Exploring nanobody substitutions against DndE

The target is the DNA sulfur modification protein DndE.

Target sequence: MSIETVRISEKAKRQLIAVKQRTGIEHWNVLCRWAFCLSLADDTLPSEATIPLDSNVEMTWRTFGGEHHEMYLALLKHRTYVEKKGTTQDSLGTQFKLHLHRGIGMLATSKDLIE

Starting nanobody sequence: EVQLVESGGGVVQPGGSLRLSCAASGFTLSKDIMYWYRQAAGIERELIASIFSDGRTYYVDSVKGRFTISRDNSENTMYLQMNSLRAEDTGLYYCAKPNIRKVRSGGQYLFSPFVWGQGTLVTVSS

A model of the two together, with the target as the first chain:
Amino acid sequence: MSIETVRISEKAKRQLIAVKQRTGIEHWNVLCRWAFCLSLADDTLPSEATIPLDSNVEMTWRTFGGEHHEMYLALLKHRTYVEKKGTTQDSLGTQFKLHLHRGIGMLATSKDLIE
Amino acid sequence: EVQLVESGGGVVQPGGSLRLSCAASGFTLSKDIMYWYRQAAGIERELIASIFSDGRTYYVDSVKGRFTISRDNSENTMYLQMNSLRAEDTGLYYCAKPNIRKVRSGGQYLFSPFVWGQGTLVTVSS
């Protein structure tokens, strides 16, 4: 089971642009890793939502995870299992999308993470 | 500084047991989700078990029923009890946690999303 591509919504793209401006972090994959991990650090389930993947921000899973892309996939699989969402390809894709977008929202609104 | 130090690895025969430790400093271990990973030679790291802040534990199928996570909050230490060990359990075992750091102004800072230990080697051989 694997994720091949990472895409974000147009809303999430605008949120990350604001984060880029506040932090000086330039790379989408770095911001998306941060966002994903921020969501995983929260014990609660992300809200079920339909998230349109309608922006031009797209990357491979290997670009998203970089050198440690296997570890990010393992975390997703484990968290999806722990949250009782199943371990199918569709379940992994859905949960990754939810966690990524929740994390982007958390980054965008957190003043404690940004100087 | 946030640090994780694994210990307890060694050489054991199939069917044997080992108890690994993950000593934490710089944070309260019971307040974070914590993970155990392993890595066999030539294979990508595998997440094998987790413990949530509320104490719930989860295991991948390959270790379920054989491995048990526990923690001792007074020692700020997590454990992995490994029973009924098999040759395929051989590898380097790591503990890890998510690391959410504040980003500092005045320059780009690349954060590491995880804190890792250095690993402890488990060898299961006849």

Nothing here was measured in a lab: every structure and every outcome is a computer prediction.

Would F114I be a step backward for this binder? Yes, predicted binding worsens. In the starting design, F114 in the binder's CDR3 loop rests against the target's L75. Isoleucine is also hydrophobic, but it branches close to the backbone and may fit poorly here. The variant has no reliable modelled pose to check that against, and the starting design remains the current lead.

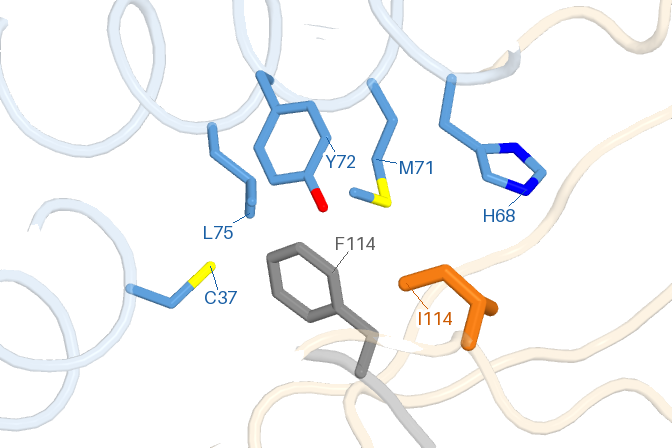
F114I, with the old side chain in gray, the new one in orange, and target residues including M71, Y72 and L75 in blue. Here and below, any dashes link polar atoms that lie close in one sampled model; only those that persist from model to model count as bonds in the text.

If we introduce I33F and F114Y together, does binding go down? Yes, it is predicted to drop. I33, in CDR1, only grazes the target's L40 and D43. A ring may crowd that spot, or tyrosine's hydroxyl may be unwelcome beside the target's L75. With two substitutions and no dependable pose, neither can take the blame alone.

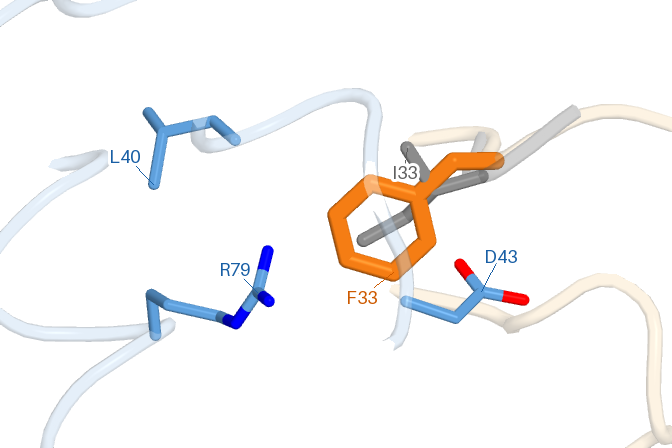
I33F near target L40, D43 and R79, with the variant laid onto the earlier design's pose.

Does pairing Y58M with K102E help, hurt or make no difference? It hurts, according to the prediction. Y58 in CDR2 lies against the target's V82 and hydrogen-bonds to its backbone, while K102 in CDR3 touches the target's L113. Methionine cannot donate that bond, and glutamate reverses lysine's charge. Either could matter, but this design cannot be placed on the target with any certainty.

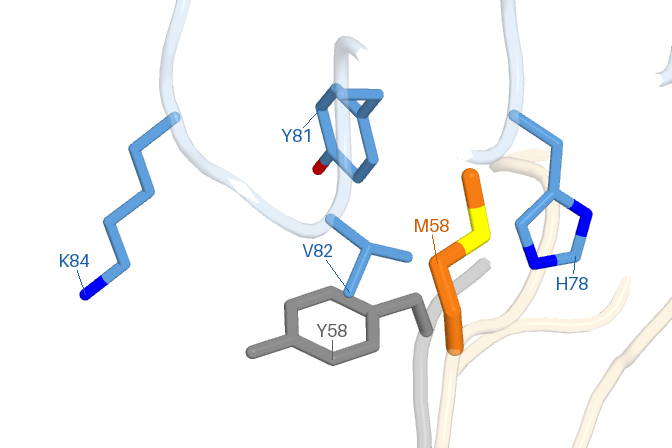
Y58M beside target H78, Y81, V82 and K84.

Does F114L make this a better or a worse binder? A far better one, as modelled. Where phenylalanine touched the target's L75, leucine touches both M71 and L75, suggesting that its shape suits this hydrophobic stretch of helix. Elsewhere, binder R56 gains a hydrogen bond to the backbone of target D43, and binder K102 and P113 reach target E115 and H68, respectively. The framework's E44 also stops pressing against the target's like-charged E70. This design becomes the current lead.

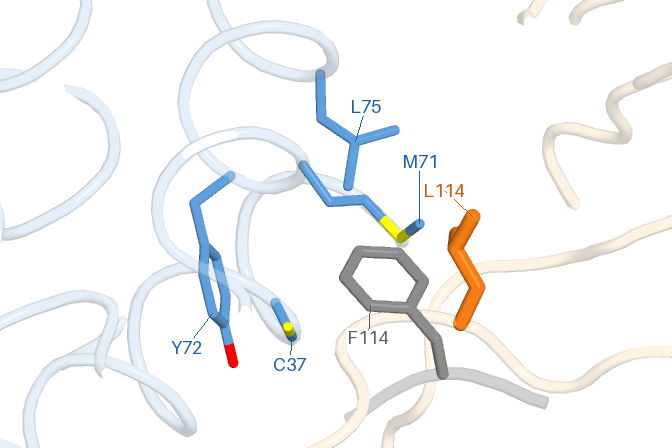
F114L among target C37, M71, Y72 and L75.

Would Y58R set the new lead back? Yes, predicted binding gets much worse. In the current lead, the binder's Y58 lies against the target's H78, Y81 and V82, whereas the arginine variant finds no convincing pose. A flexible, charged side chain is probably a poor replacement for a flat ring on this surface.

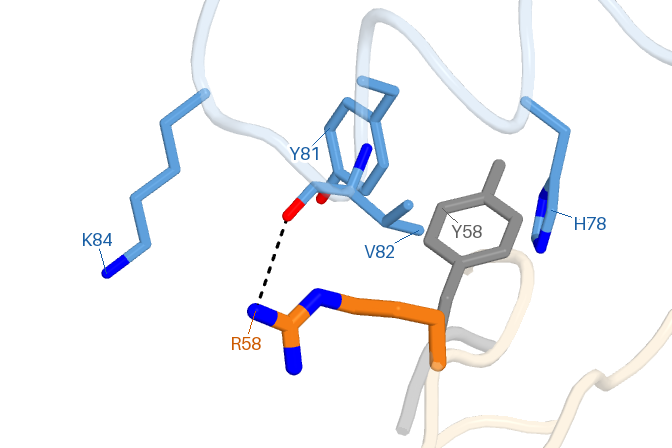
Y58R beside target H78, Y81, V82 and K84.

If we put L110H into CDR3, does binding fall? Yes, the prediction falls sharply. The binder's L110 makes no consistent contact with the target, and the histidine variant has no trustworthy pose, so the contacts do not explain the loss.

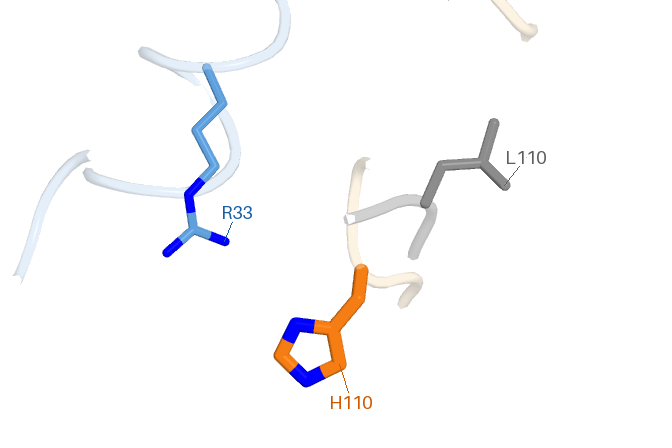
L110H with target R33.

How do S53R and R56S rate together: helpful, harmful or neutral? Very harmful to predicted binding. Both CDR2 residues hold the target's D43. S53 hydrogen-bonds to it through both side chain and backbone, and R56 bonds to its backbone. Arginine might seem a natural partner for aspartate, but it may be too large for serine's place, while serine at 56 may be too short to reach. No clear pose emerges, and the two effects cannot be separated.

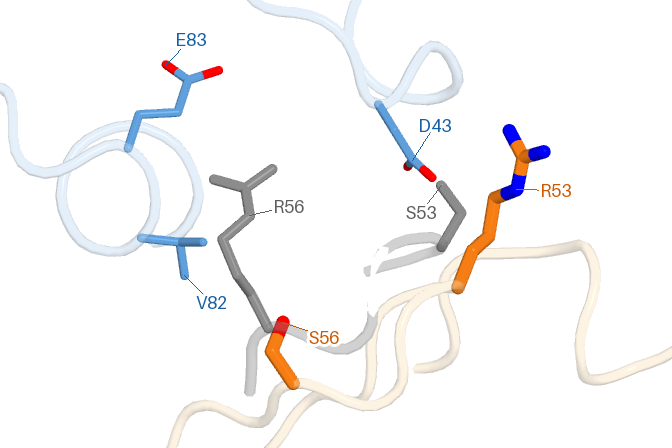
S53R and R56S near target D43, V82 and E83.

Is the binder better or worse with both D32N and L110H? Better, by prediction. Neither position 32 in CDR1 nor position 110 touches the target consistently, before or after. Elsewhere, the backbone of binder I100 gains a hydrogen bond to target W34, binder K102 trades target D112 and E115 for W34, and binder R56 loses its bond to target D43.

Since L110H alone did badly on the same lead, D32N makes the difference when histidine is present, perhaps by changing how the loops settle. Its effect without that histidine is untested. Both substitutions are carried into the current lead.

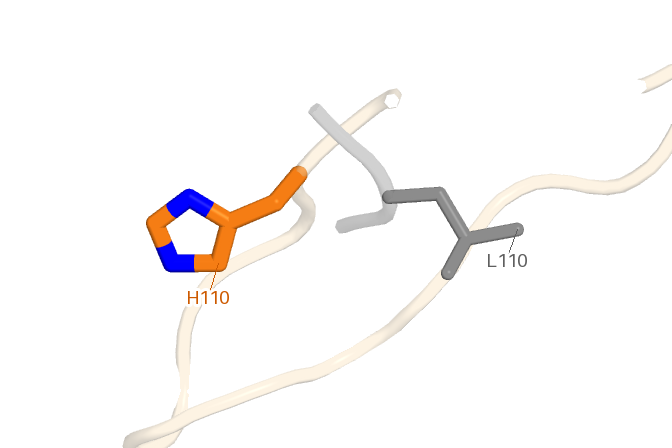
L110H, with no target residue near enough to draw.

Would F52E be a step backward? Yes, a large one in predicted binding. F52 in CDR2 sits against the target's D43, R79 and V82. Glutamate could in principle pair with R79, but it removes a broad ring and brings negative charge toward D43. Those costs plausibly explain why this design has no well-defined pose.

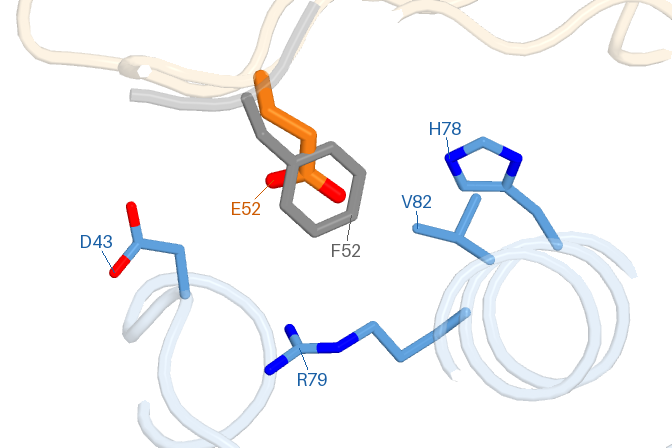
F52E among target D43, H78, R79 and V82.

If we introduce P98L, does binding go down? No, it is predicted to go up. Proline at this CDR3 position touches only the target's A41, while leucine keeps that contact and extends to C37, L40 and L75. The longer side chain appears to fill a hydrophobic hollow. Binder I33 and I100 also gain contact with target A41, and binder K102 returns to target D112, although I100's hydrogen bond and K102's contact with target W34 are lost. P98L joins the current lead.

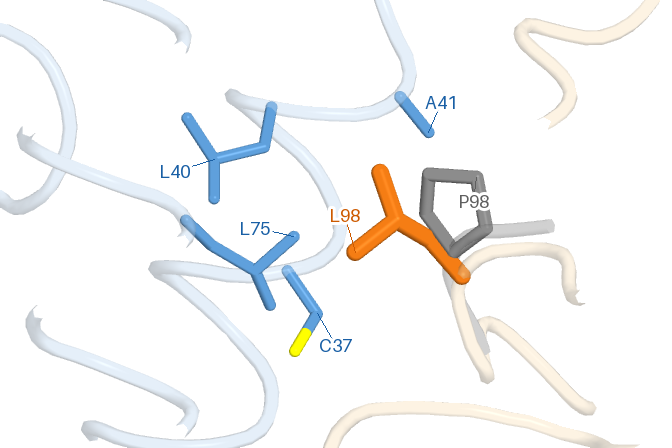
P98L among target C37, L40, A41 and L75.

Does P113A help, hurt or change nothing? It hurts predicted binding badly. The CDR3 proline nestles against the target's H68, M71 and Y72, and alanine keeps only Y72. Binder I100 also loses target A41, and binder K102 loses target L113. Proline's ring probably supplies both packing surface and a backbone constraint that positions the rest of the loop.

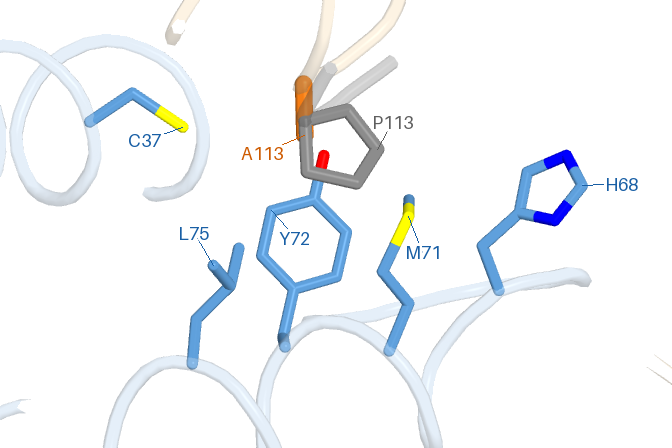
P113A near target residues including H68, M71 and Y72.

Does V103Q give a better or a worse binder? Neither, as predicted binding stays comparable. V103 in CDR3 touches the target's T23, I25 and W34, and forms backbone-to-backbone hydrogen bonds with its L113 and E115. Glutamine keeps no steady contact. The loop may compensate: binder I100 gives up target A41 but regains its backbone bond to W34, and binder K102 moves from target D112 and L113 to I25 and W34. The current lead keeps valine.

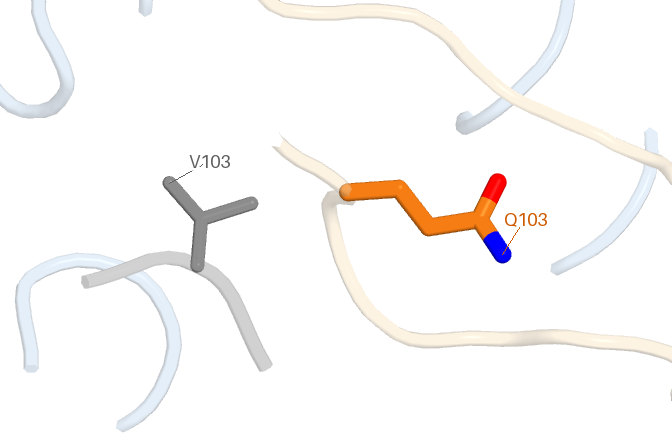
V103Q, with the old binder laid onto the new pose and no target residue close enough to show.

Would K102R cost the binder anything? No, the prediction is more like standing still. Arginine lies against the target's D112, L113 and E115, just as lysine does, and adds a hydrogen bond to the backbone of D112. Either long, positive side chain seems to suit this acidic end of the target. The extra bond brings no clear benefit, so lysine stays.

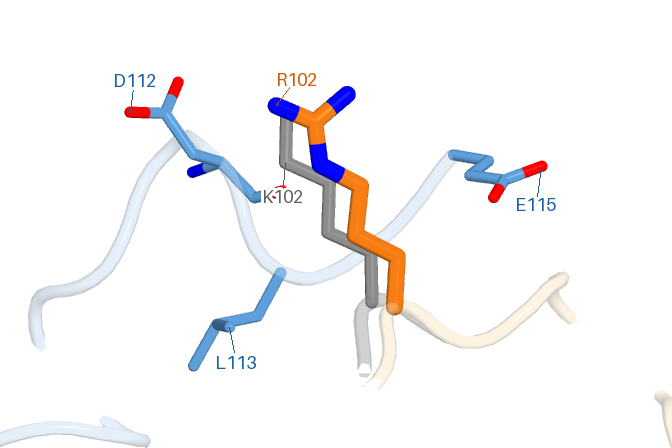
K102R beside target D112, L113 and E115.

If we try F52W, does binding drop? No, it holds steady in the prediction. Tryptophan meets the same target residues as phenylalanine, D43, R79 and V82, and binder K102 picks up a contact with target I114. There appears to be room for a larger ring but little to gain from it, and the current lead is unchanged.

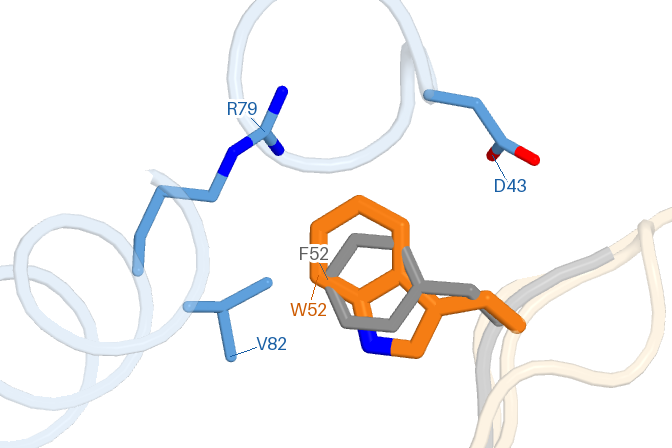
F52W against target D43, R79 and V82.

Is L114W helpful, harmful or neutral? Very harmful, as computed. In the current lead, the binder's L114 touches the target's L75, and tryptophan reaches M71 as well. Binder Y37 and R101 also gain contacts, with target M71 and E115 respectively. However, the binder's L98, I100 and K102 lose their respective contacts with the target's L75, A41 and D112. The bulky ring may be pushing the rest of CDR3 out of place, so touching more of the target need not mean fitting it better.

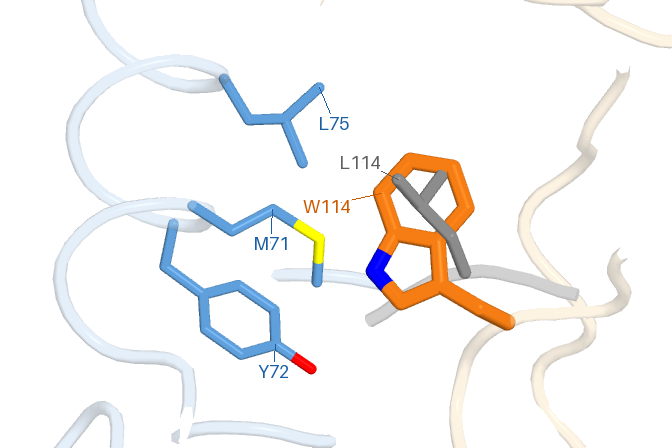
L114W beside target M71, Y72 and L75.

Does F52Y leave the binder better or worse? Neither, since it is expected to bind about as well. Tyrosine keeps the contacts with the target's D43, R79 and V82, and its hydroxyl finds no new hydrogen bond there. The aromatic ring seems to be what matters, and phenylalanine stays.

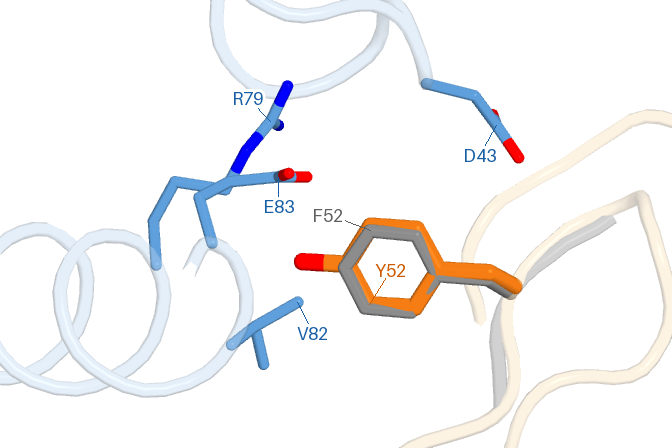
F52Y near target D43, R79, V82 and E83.

The best design overall carries D32N, P98L, L110H and F114L. It is predicted to bind far better than the starting design, and its interface is modelled with confidence.

Final sequence: EVQLVESGGGVVQPGGSLRLSCAASGFTLSKNIMYWYRQAAGIERELIASIFSDGRTYYVDSVKGRFTISRDNSENTMYLQMNSLRAEDTGLYYCAKLNIRKVRSGGQYHFSPLVWGQGTLVTVSS

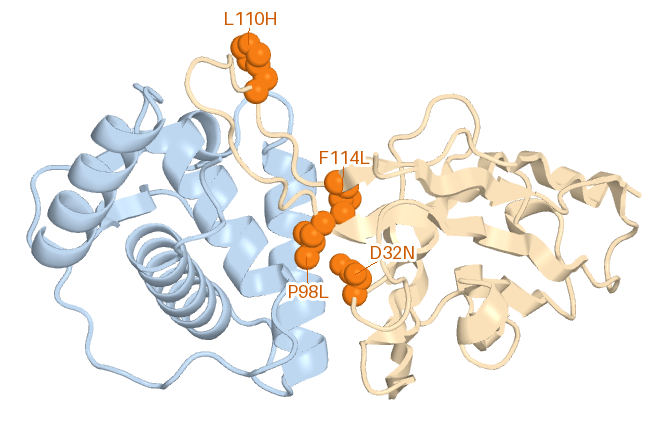
The whole final complex, with the target in pale blue, the binder in pale orange, and the side chains changed by D32N, P98L, L110H and F114L as orange spheres.

What does DndE want from a binder? The predictions favor well-fitted hydrophobic side chains in CDR3, laid against the target's helices. Binder L98 reaches target C37, L40, A41 and L75, binder L114 shares L75, and binder P113 covers target H68, M71 and Y72. Shape appears crucial at binder position 114, where leucine does much better than phenylalanine, isoleucine or tryptophan. The binder's I100 and F111 extend this surface toward target L38 and W34, though neither was varied.

In CDR2, the predictions favor an aromatic ring at 52, with phenylalanine, tyrosine and tryptophan all comparable, and tyrosine at 58 against target V82. They also favor keeping binder S53, which hydrogen-bonds to target D43, along with R56, although these were only changed together. Binder positions 102 and 103 are more forgiving, accepting arginine and glutamine respectively.

The substitutions to avoid in the binder, by these predictions, are glutamate at 52, arginine at 58, alanine at 113, and isoleucine or tryptophan at 114. Histidine at 110 is favored only alongside N32, so even residues with no steady target contact are worth judging in combination.